The starting design was a 64-residue helical minibinder directed against a lipocalin/cytosolic fatty-acid binding domain-containing protein from an unclassified member of the Elusimicrobiota.

Target sequence: MKTMFAVFLLSLALNFSYAEMAEMKTVDSVDLNRYLGKWYEIAKYPNWFEKNLTAVTAAYSLRDDGKIKVLNAGRKGSPDGKEKTALGKAWVADKKTNAKLKVQFFWPFSGNYWIIELGSNYEYAVVGEPKRKYLWILGRTPEMNEKLYNELLKRIEKHGYDLNKIEKTFYSRVN

Starting binder sequence: DILGRVVARLREMGQIRKLSPDMFDAMLISVYMYIYLNHDEDSTEGEDEAFIQRILDTIVKALQ

Here is the predicted structure of the unmutated complex.
Amino acid sequence: MKTMFAVFLLSLALNFSYAEMAEMKTVDSVDLNRYLGKWYEIAKYPNWFEKNLTAVTAAYSLRDDGKIKVLNAGRKGSPDGKEKTALGKAWVADKKTNAKLKVQFFWPFSGNYWIIELGSNYEYAVVGEPKRKYLWILGRTPEMNEKLYNELLKRIEKHGYDLNKIEKTFYSRVN
Amino acid sequence: DILGRVVARLREMGQIRKLSPDMFDAMLISVYMYIYLNHDEDSTEGEDEAFIQRILDTIVKALQ
């Protein structure tokens, strides 16, 4: 009886493990020219390199070599703090969709940049990666409609992210 | 911690002086992301040392 029960529990664990290995799905297609420009970080999974950064932005533009110039910026400690910038490049890893990119700040290391949600007017984006260790919610303005934000959170949870880890990015406001 | 061991070794090897402050920051972020995505939390010290050495060899080659 114990041996049969142990085999049954192992079988359940293997099946559960296979279900959790499902590949993260991206959006079906991205027009990269429409994706360029400035994005404001609305929220993220906490990460070491954004610790103590506020008012975080990413600006994307076309390079002469056909890759994408990446300029990340943030303010240390508060929206009035010292600006910190990072310059990198990105390129499409999957031309079928243009939704899977690589981002590089120091050769030869690169990270995965997967566009998993995108507004029909390119007004918002959600960026993840296949191990679900990074997440960003991006908007074209520093504010996002609360109804839209809550809808995106529901979609993000369906992608396999833990909503309790998500942190909003702080921007200064004048009364 | 793996990142701290990599940085300490690079400093001892005289590699840090080859980097501007901006390039040091870029390297640090990139190596952190690589470790976070690829390091096995259940690894042995021998496996950790091999992992660190591969990172060091990669960075040293990139700075030649």
């Amino acid at each position: 009886m114990k041996t049969m029960f142990a085999v049954f529990l192992l079988s359940l664990a293997l099946n559960f493990s296979y279900a959790e290995m499902a590949e993260m799905k991206t959006v079906d297609s991205v027009d990269l020219n429409r994706y360029l420009g400035k994005w404001y970080e609305i929220a993220k999974y906490p990460n070491w390199f954004e610790k103590n950064l506020t008012a975080v932005t990413a600006a994307y533009s076309l390079r002469d070599d056909g890759k994408i110039k990446v300029l990340n910026a943030g303010r240390k400690g508060s929206p009035d703090g010292k600006e910190k910038t990072a310059l990198g490049k990105a390129w499409v890893a999957d031309k079928k969709t243009n939704a899977k990119l690589k981002v590089q700040f120091f050769w030869p290391f690169s990270g995965n940049y997967w566009i998993i949600e995108l507004g029909s007017n390119y007004e918002y984006a959600v960026v993840g990666e296949p191990k679900r260790k990074y997440l960003w919610i991006l908007g074209r303005t520093p504010e996002m409609n609360e109804k839209l934000y809550n809808e995106l959170l529901k979609r993000i949870e369906k992608h396999g992210y833990d909503l309790n880890k998500i942190e909003k990015t702080f921007y200064s406001r004048v009364n | 911690d793996i990142l701290g061991r990599v940085v300490a070794r690079l400093r001892e090897m005289g590699q840090i002086r080859k980097l501007s402050p901006d390039m040091f920051d870029a390297m640090l972020i990139s190596v952190y992301m690589y470790i976070y995505l690829n390091h096995d939390e259940d690894s042995t010290e021998g496996e950790d040392e091999a992992f660190i050495q591969r990172i060091l060899d990669t960075i040293v080659k990139a700075l030649q």

All structures and binding changes described here were computed from predicted interfaces, and none was measured.

The binder lay against the target mainly through its second helix. Binder Leu19, Met23, Ala26 and Met27 met Phe105 and Phe106 in an aromatic target loop, while Ser30, Val31 and Tyr34 touched Phe109 of the same loop. Binder Leu28, Ile29, Tyr32 and Met33 covered the target's helical Trp48 and Phe49. Further along, binder Tyr36 and Leu37 rested against target Lys133 and Tyr134 and made backbone hydrogen bonds to Lys133 and Lys131, respectively. From the third helix, Thr58, Ile59 and Ala62 touched target Pro108, Phe109 and Trp107.

Every change was made in the binder, and each mutant was built from and compared with the working design, the best found up to that point.

## Mutant 1: Asp25Phe and Ala62Gly

The Asp25Phe/Ala62Gly form was predicted to grip the target less tightly. Asp25 had made no steady contact, while Ala62 had touched target Trp107. The mutant could not be placed reliably. Glycine removes a methyl group and tends to loosen helices, but either change could have been responsible.

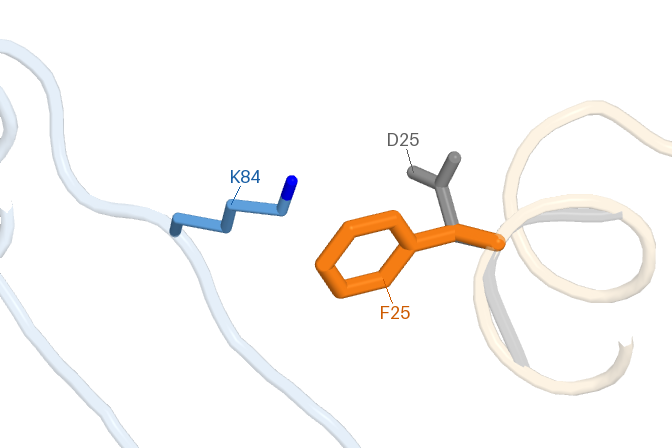
Asp25Phe near target Lys84, laid onto the earlier pose, with the old side chain gray, the new one orange and target residues blue. These views use one predicted model apiece and draw its polar contacts as dashes; the text follows the consensus of the predictions, so the two can differ.

## Mutant 2: Tyr34Lys

With Tyr34Lys, the binder was a weaker predicted hit than the working design. Tyr34 had rested against target Phe109, and without it no dependable pose emerged. A flexible, charged lysine was probably a poor replacement for one ring lying against another.

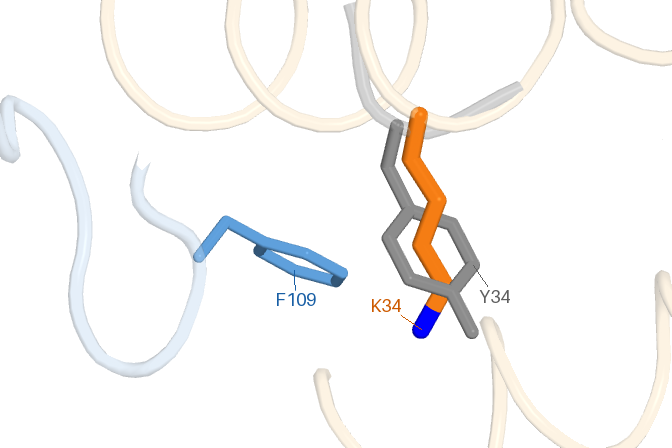
Tyr34Lys beside target Phe109, laid onto the earlier pose.

## Mutant 3: Thr58Ile

The Thr58Ile variant was dropped, as its computed binding was worse. Thr58 had touched target Pro108, and the mutant's placement was uncertain. Isoleucine keeps threonine's branching but is larger and lacks the hydroxyl, so this spot may have preferred a small, partly polar residue.

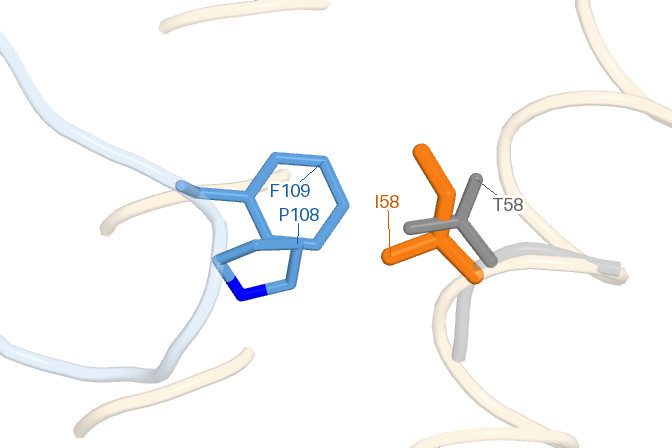
Thr58Ile near target Pro108 and Phe109, laid onto the earlier pose.

## Mutant 4: Met33Tyr and Tyr36Leu

The Met33Tyr/Tyr36Leu form was predicted to hold the target far more tightly and became the working design. Tyr33 kept methionine's contacts with target Phe49 and Tyr134 and also reached Trp136. Leu36 still touched target Lys133 but lost the backbone hydrogen bond and the Tyr134 contact. Nearby, binder Tyr32 gained target Asn47, and Leu37 gained Glu129. Moving the bulky ring may have seated the helix better, though the gain belonged to the pair.

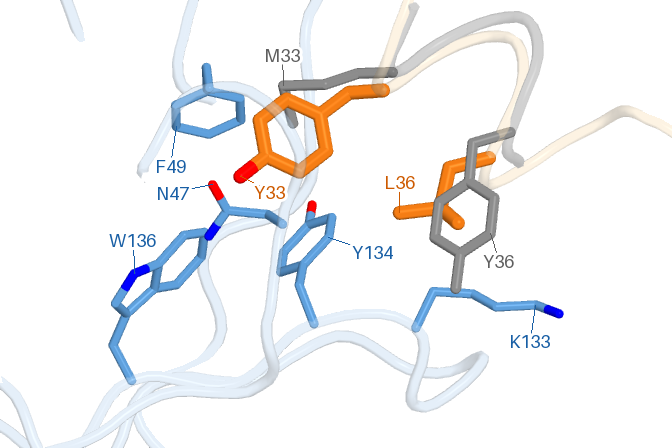
Met33Tyr and Tyr36Leu among target Asn47, Phe49, Lys133, Tyr134 and Trp136.

## Mutant 5: Ile29Pro

Ile29Pro made the binder a much weaker predicted hit. Ile29 had lain against target Phe49, and the mutant found no convincing position. Proline lacks the amide hydrogen needed within a helix, so it probably distorted the main binding helix.

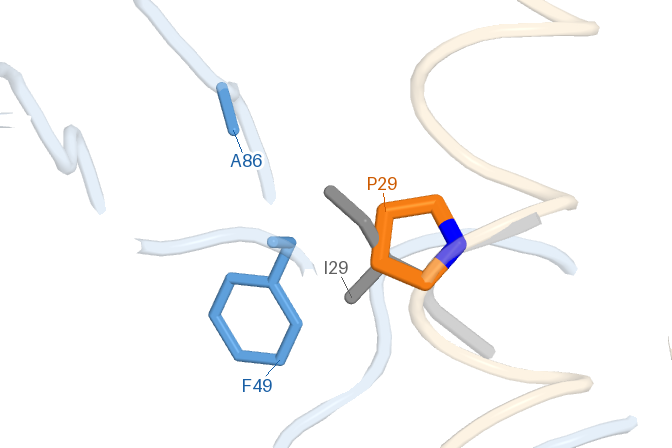
Ile29Pro near target Phe49 and Ala86, laid onto the earlier pose.

## Mutant 6: Leu28Lys and Ile29Pro

The Leu28Lys/Ile29Pro variant was discarded, with far worse modelled binding. The original residues had touched target Trp48 and Phe49, respectively, and again no pose was trustworthy. Since proline alone had done as much, little could be learned about the lysine.

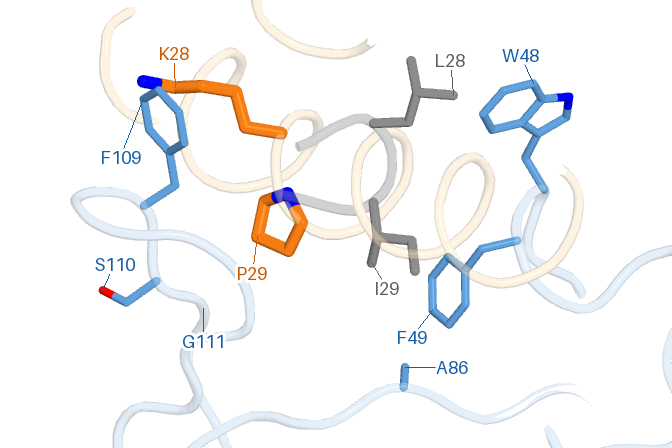
Leu28Lys and Ile29Pro with target Trp48, Phe49, Ala86 and Phe109.

## Mutant 7: Leu37Asn

The Leu37Asn form had a far tighter predicted grip and became the working design. Leu37 had leaned on target Glu129, Lys133 and Tyr134. Asn37 kept the backbone hydrogen bond to target Lys131, settled against Asn112, and hydrogen-bonded to both the Asn112 backbone and Tyr134. Its amide, which can donate and accept hydrogen bonds, apparently satisfied polar groups that leucine could only cover. Binder Ser30 also gained contact with target Phe106 and hydrogen bonds to the backbone of Phe105 and Phe109, suggesting a better fit along the helix.

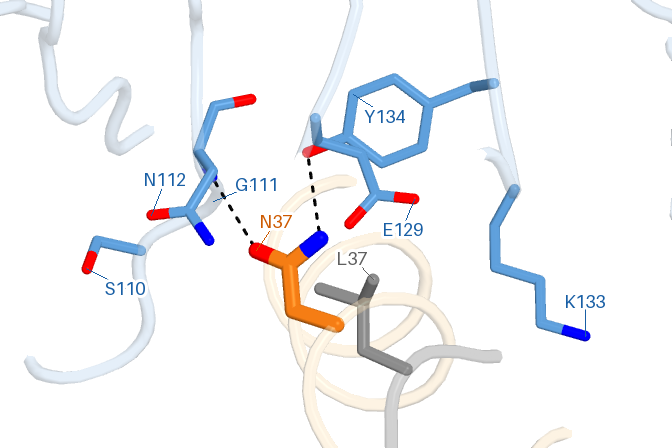
Leu37Asn among target Gly111, Asn112, Glu129, Lys133 and Tyr134.

## Mutant 8: Gly4Glu and Leu28Lys

Carrying Gly4Glu and Leu28Lys, the binder was computed to be a far weaker hit. Position 4 made no steady contact before or after. Leu28 now had none either, whereas Lys28 lay against target Trp48 in a different pose. The added contact therefore came with a rearranged interface.

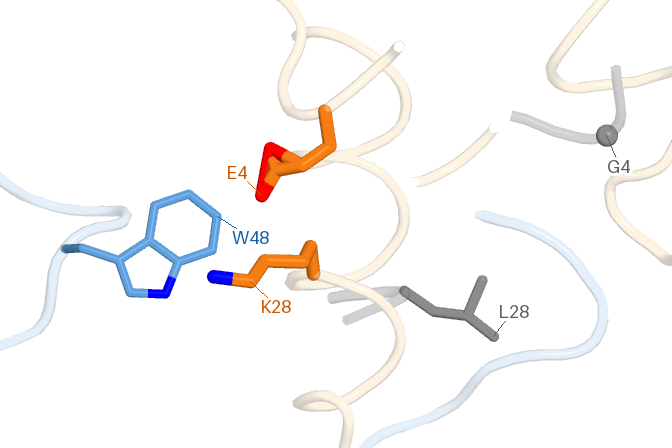
Gly4Glu and Leu28Lys with target Trp48, the old binder laid onto the new pose.

## Mutant 9: Leu28Lys and Tyr33Met

The Leu28Lys/Tyr33Met variant was set aside, its expected binding much worse. The pose changed, and Lys28 only grazed target Trp48. Tyr33 had touched target Gly111, Tyr134 and Trp136, but Met33 faced Phe49, Ala86 and Phe105. This mutant alone could not show which change had moved the binder.

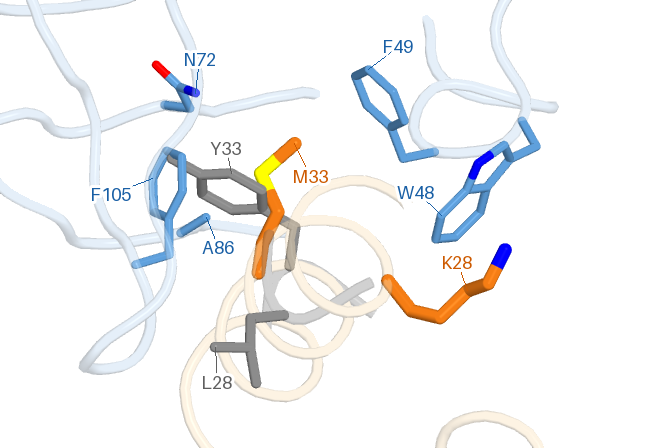
Leu28Lys and Tyr33Met with target Trp48, Phe49, Ala86 and Phe105, the old binder laid onto the new pose.

## Mutant 10: Ile29Pro and Tyr33Met

The Ile29Pro/Tyr33Met form was predicted to grip much less tightly. Ile29 had been touching target Phe105, and Tyr33 the surface around Tyr134, but the mutant had no reliable placement. Given its earlier effect alone, the proline was the likelier cause.

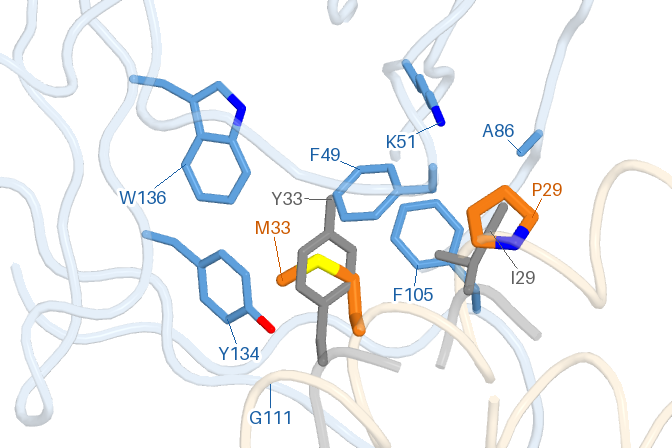
Ile29Pro and Tyr33Met among target Phe49, Phe105, Gly111, Tyr134 and Trp136.

## Mutant 11: Leu28Lys

With Leu28Lys alone, the binder was a far weaker modelled hit. Lys28 brushed target Trp48 and the pose shifted, so this change was enough to produce the kind of loss seen in mutants 8 and 9. Leu28 had held no steady target contact, leaving the cause unclear. A charge may have been unwelcome on this hydrophobic part of the helix.

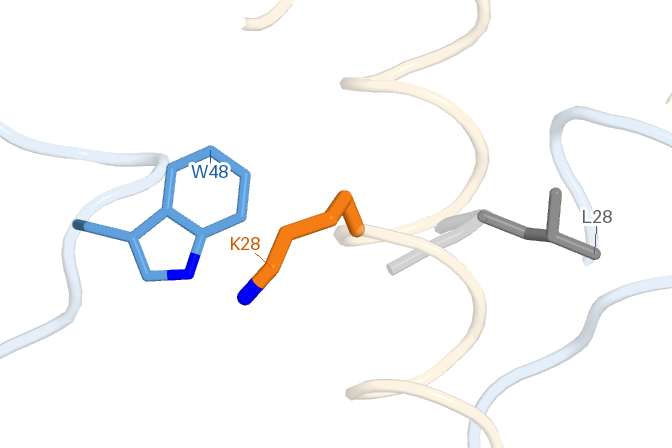
Leu28Lys beside target Trp48, the old binder laid onto the new pose.

## Mutant 12: Tyr32Phe and Asn37Ser

The Tyr32Phe/Asn37Ser variant was dropped for much poorer predicted binding. Phe32 kept the contact with target Phe49 and added Trp48. Ser37 retained the hydrogen bonds to target Lys131 and Tyr134 but lost all contact with Asn112. Serine was plausibly too short to bridge the site, although removing the Tyr32 hydroxyl may also have mattered.

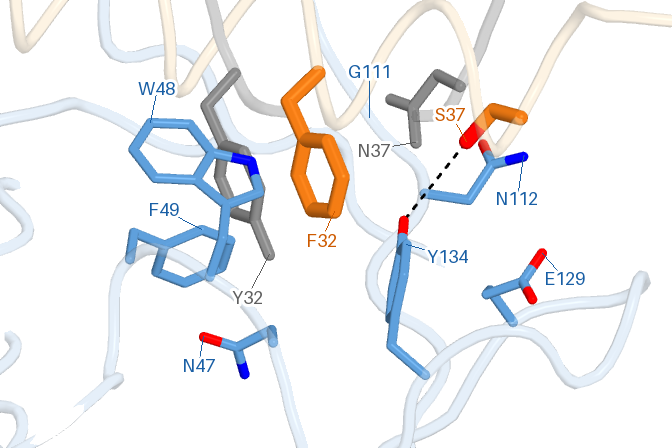
Tyr32Phe and Asn37Ser with target Trp48, Phe49, Asn112, Glu129 and Tyr134.

## Mutant 13: Leu3Ile and Leu19Phe

The Leu3Ile/Leu19Phe form had a looser computed grip. Neither residue at position 3 steadily touched the target, and Phe19 lost the contact Leu19 had made with target Phe106. That need not have caused the decline, since either change could have disturbed the binder's own packing.

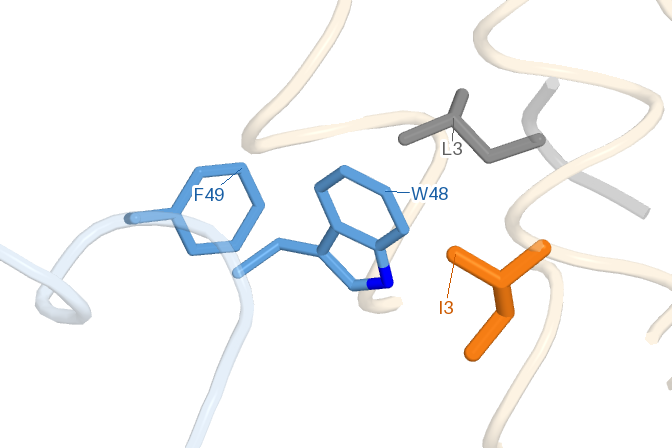
Leu3Ile with target Trp48 and Phe49.

## Mutant 14: Leu19Trp and Leu63Glu

Leu19Trp with Leu63Glu gave a much weaker predicted hit. Both leucines had touched target Phe106, and neither replacement did. New contacts from binder Val7, Met23 and Asp25 to target Trp48, Phe106 and Lys84, respectively, did not compensate. A bulky ring at 19 or a charge at 63 may have upset the hydrophobic cluster around the target's Phe106.

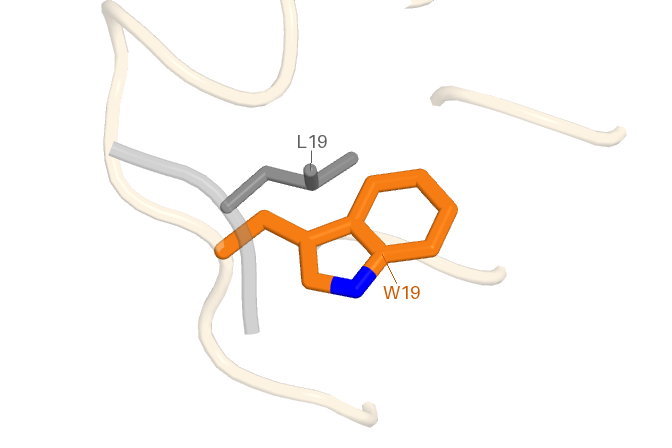
Leu19Trp, the old binder laid onto the new pose, with no target residue close enough to be drawn.

## Mutant 15: Ile55Val and Thr58Phe

The Ile55Val/Thr58Phe variant was rejected, as it was expected to bind far worse. Position 55 still touched target Phe109, and position 58 still touched Pro108 and Phe109. Binder Ala62 gained target Phe106, but Ser30 lost its hydrogen bond to the Phe109 backbone. The larger residue at 58 may have displaced the loop, consistent with Thr58Ile, though the shorter valine could have contributed.

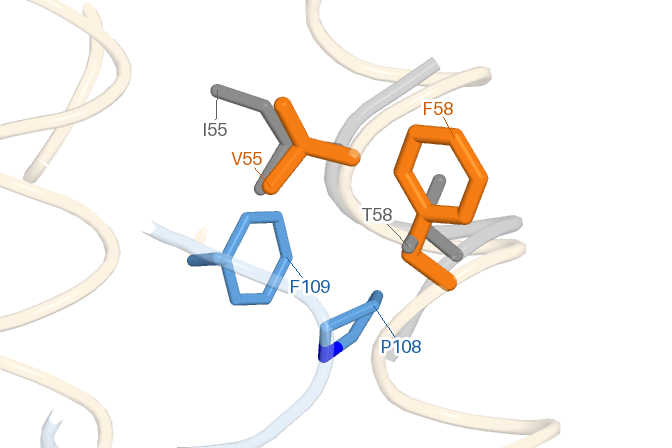
Ile55Val and Thr58Phe against target Pro108 and Phe109.

## Mutant 16: Leu19Met and Tyr33Met

The Leu19Met/Tyr33Met form was predicted to grip more tightly and became the working design. Met19 gave up the contact with target Phe106, while binder Ala62 gained one. Met33 kept target Gly111 and Tyr134 and exchanged Trp136 for Val103. Flexible methionine may have suited the helix as it sat with Asn37, but neither change was tested alone. Tyrosine at 33 was evidently dispensable here, as was direct contact from position 19.

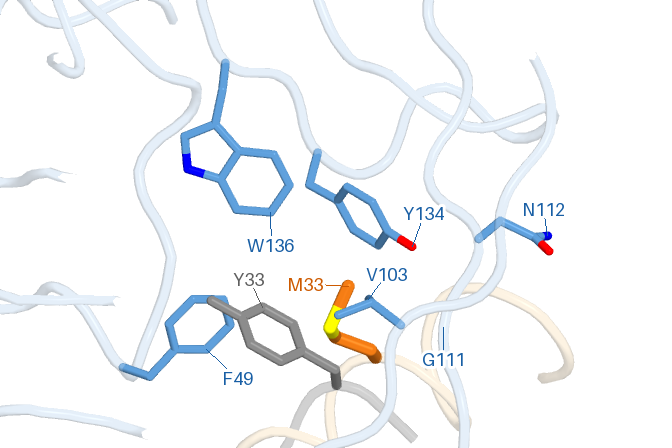
Tyr33Met among target Phe49, Val103, Gly111, Tyr134 and Trp136.

## Mutant 17: Asn38Tyr and Leu63Ala

With Asn38Tyr and Leu63Ala, the binder was a far weaker computed hit. Asn38 had only skimmed target Lys131, whereas Leu63 had rested on Phe106. No credible pose remained. Alanine may have left a gap beside that ring, or tyrosine may have crowded the other end of the interface.

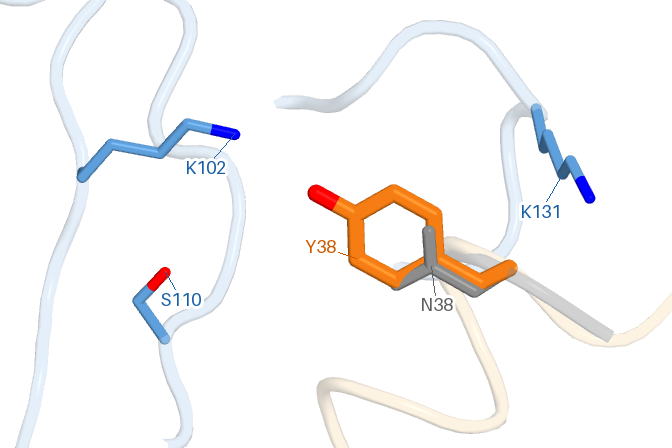
Asn38Tyr near target Lys102, Ser110 and Lys131, laid onto the earlier pose.

## Mutant 18: Leu36Trp and Asn37Leu

The Leu36Trp/Asn37Leu variant was dropped, with much worse predicted binding. Leu36 had lain against target Lys133 and Tyr134, and Asn37 had hydrogen-bonded to Asn112, Glu129, Lys131 and Tyr134. The mutant could not be positioned with confidence. Leucine cannot form side-chain hydrogen bonds and had already fared worse than asparagine at 37, so the tryptophan's share was unknown.

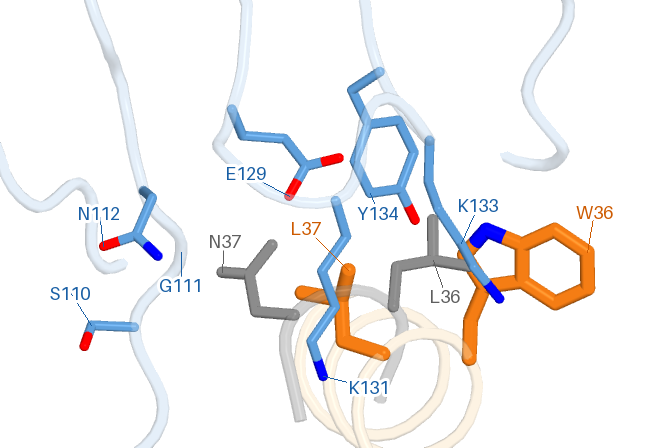
Leu36Trp and Asn37Leu among target Asn112, Glu129, Lys131, Lys133 and Tyr134.

## Mutant 19: Ile29Phe and Ser30Val

The Ile29Phe/Ser30Val form was modelled as gripping far less tightly. Ile29 had touched target Phe49 and Phe105, while Ser30 had hydrogen-bonded to the backbone of Phe105 and Phe106. The mutant's placement was unreliable. Valine lacks serine's hydroxyl and phenylalanine needs more room than isoleucine, and either could have unseated the helix.

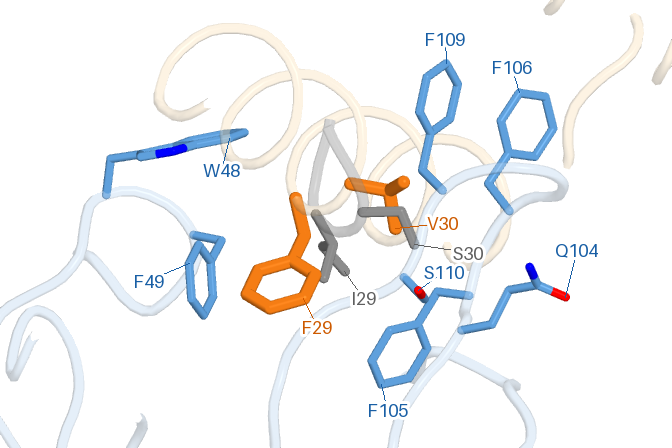
Ile29Phe and Ser30Val among target Phe49, Phe105, Phe106 and Phe109.

## The final design

Mutant 16 was the best design overall, with a confidently modelled interface and far better predicted binding than the start. It carried Leu19Met, Tyr36Leu and Leu37Asn, and position 33 had returned to methionine.

Final binder sequence: DILGRVVARLREMGQIRKMSPDMFDAMLISVYMYILNNHDEDSTEGEDEAFIQRILDTIVKALQ

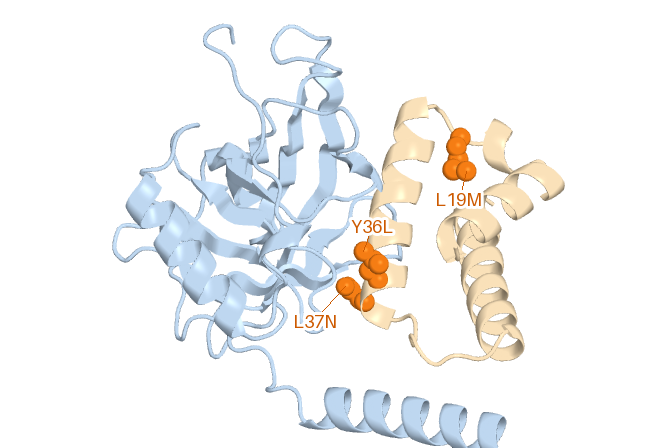
The final complex, with the target pale blue, the binder pale orange and side chains that differ from the start as orange spheres.

The predictions favored an unbroken, largely hydrophobic second helix with precisely placed polar groups. The clearest preference was for asparagine at binder position 37, where it linked target Asn112, Glu129, Lys131 and Tyr134. Binder Ser30 offered a small hydrogen-bonding side chain to the backbone of the target's aromatic loop. At the margins, binder Asp25 and Glu41 formed salt bridges with target Lys84 and Lys133, though neither was tested alone.

Around these anchors, the favored design covered the target's rings. Binder Leu28, Ile29 and Tyr32 met target Trp48 and Phe49, and medium-sized hydrophobic residues at 33 and 36 flanked Tyr134. Binder Met23, Met27, Ala62 and Leu63 surrounded target Phe106, while Val31, Tyr34, Ile55, Thr58 and Ile59 enclosed Phe109.

Single changes argued against proline at binder position 29, lysine at 28 or 34, leucine at 37 and isoleucine at 58. Paired changes suggested, less firmly, avoiding aromatic residues at 19 and 58, shortening Asn37, or replacing Ser30 or Leu63.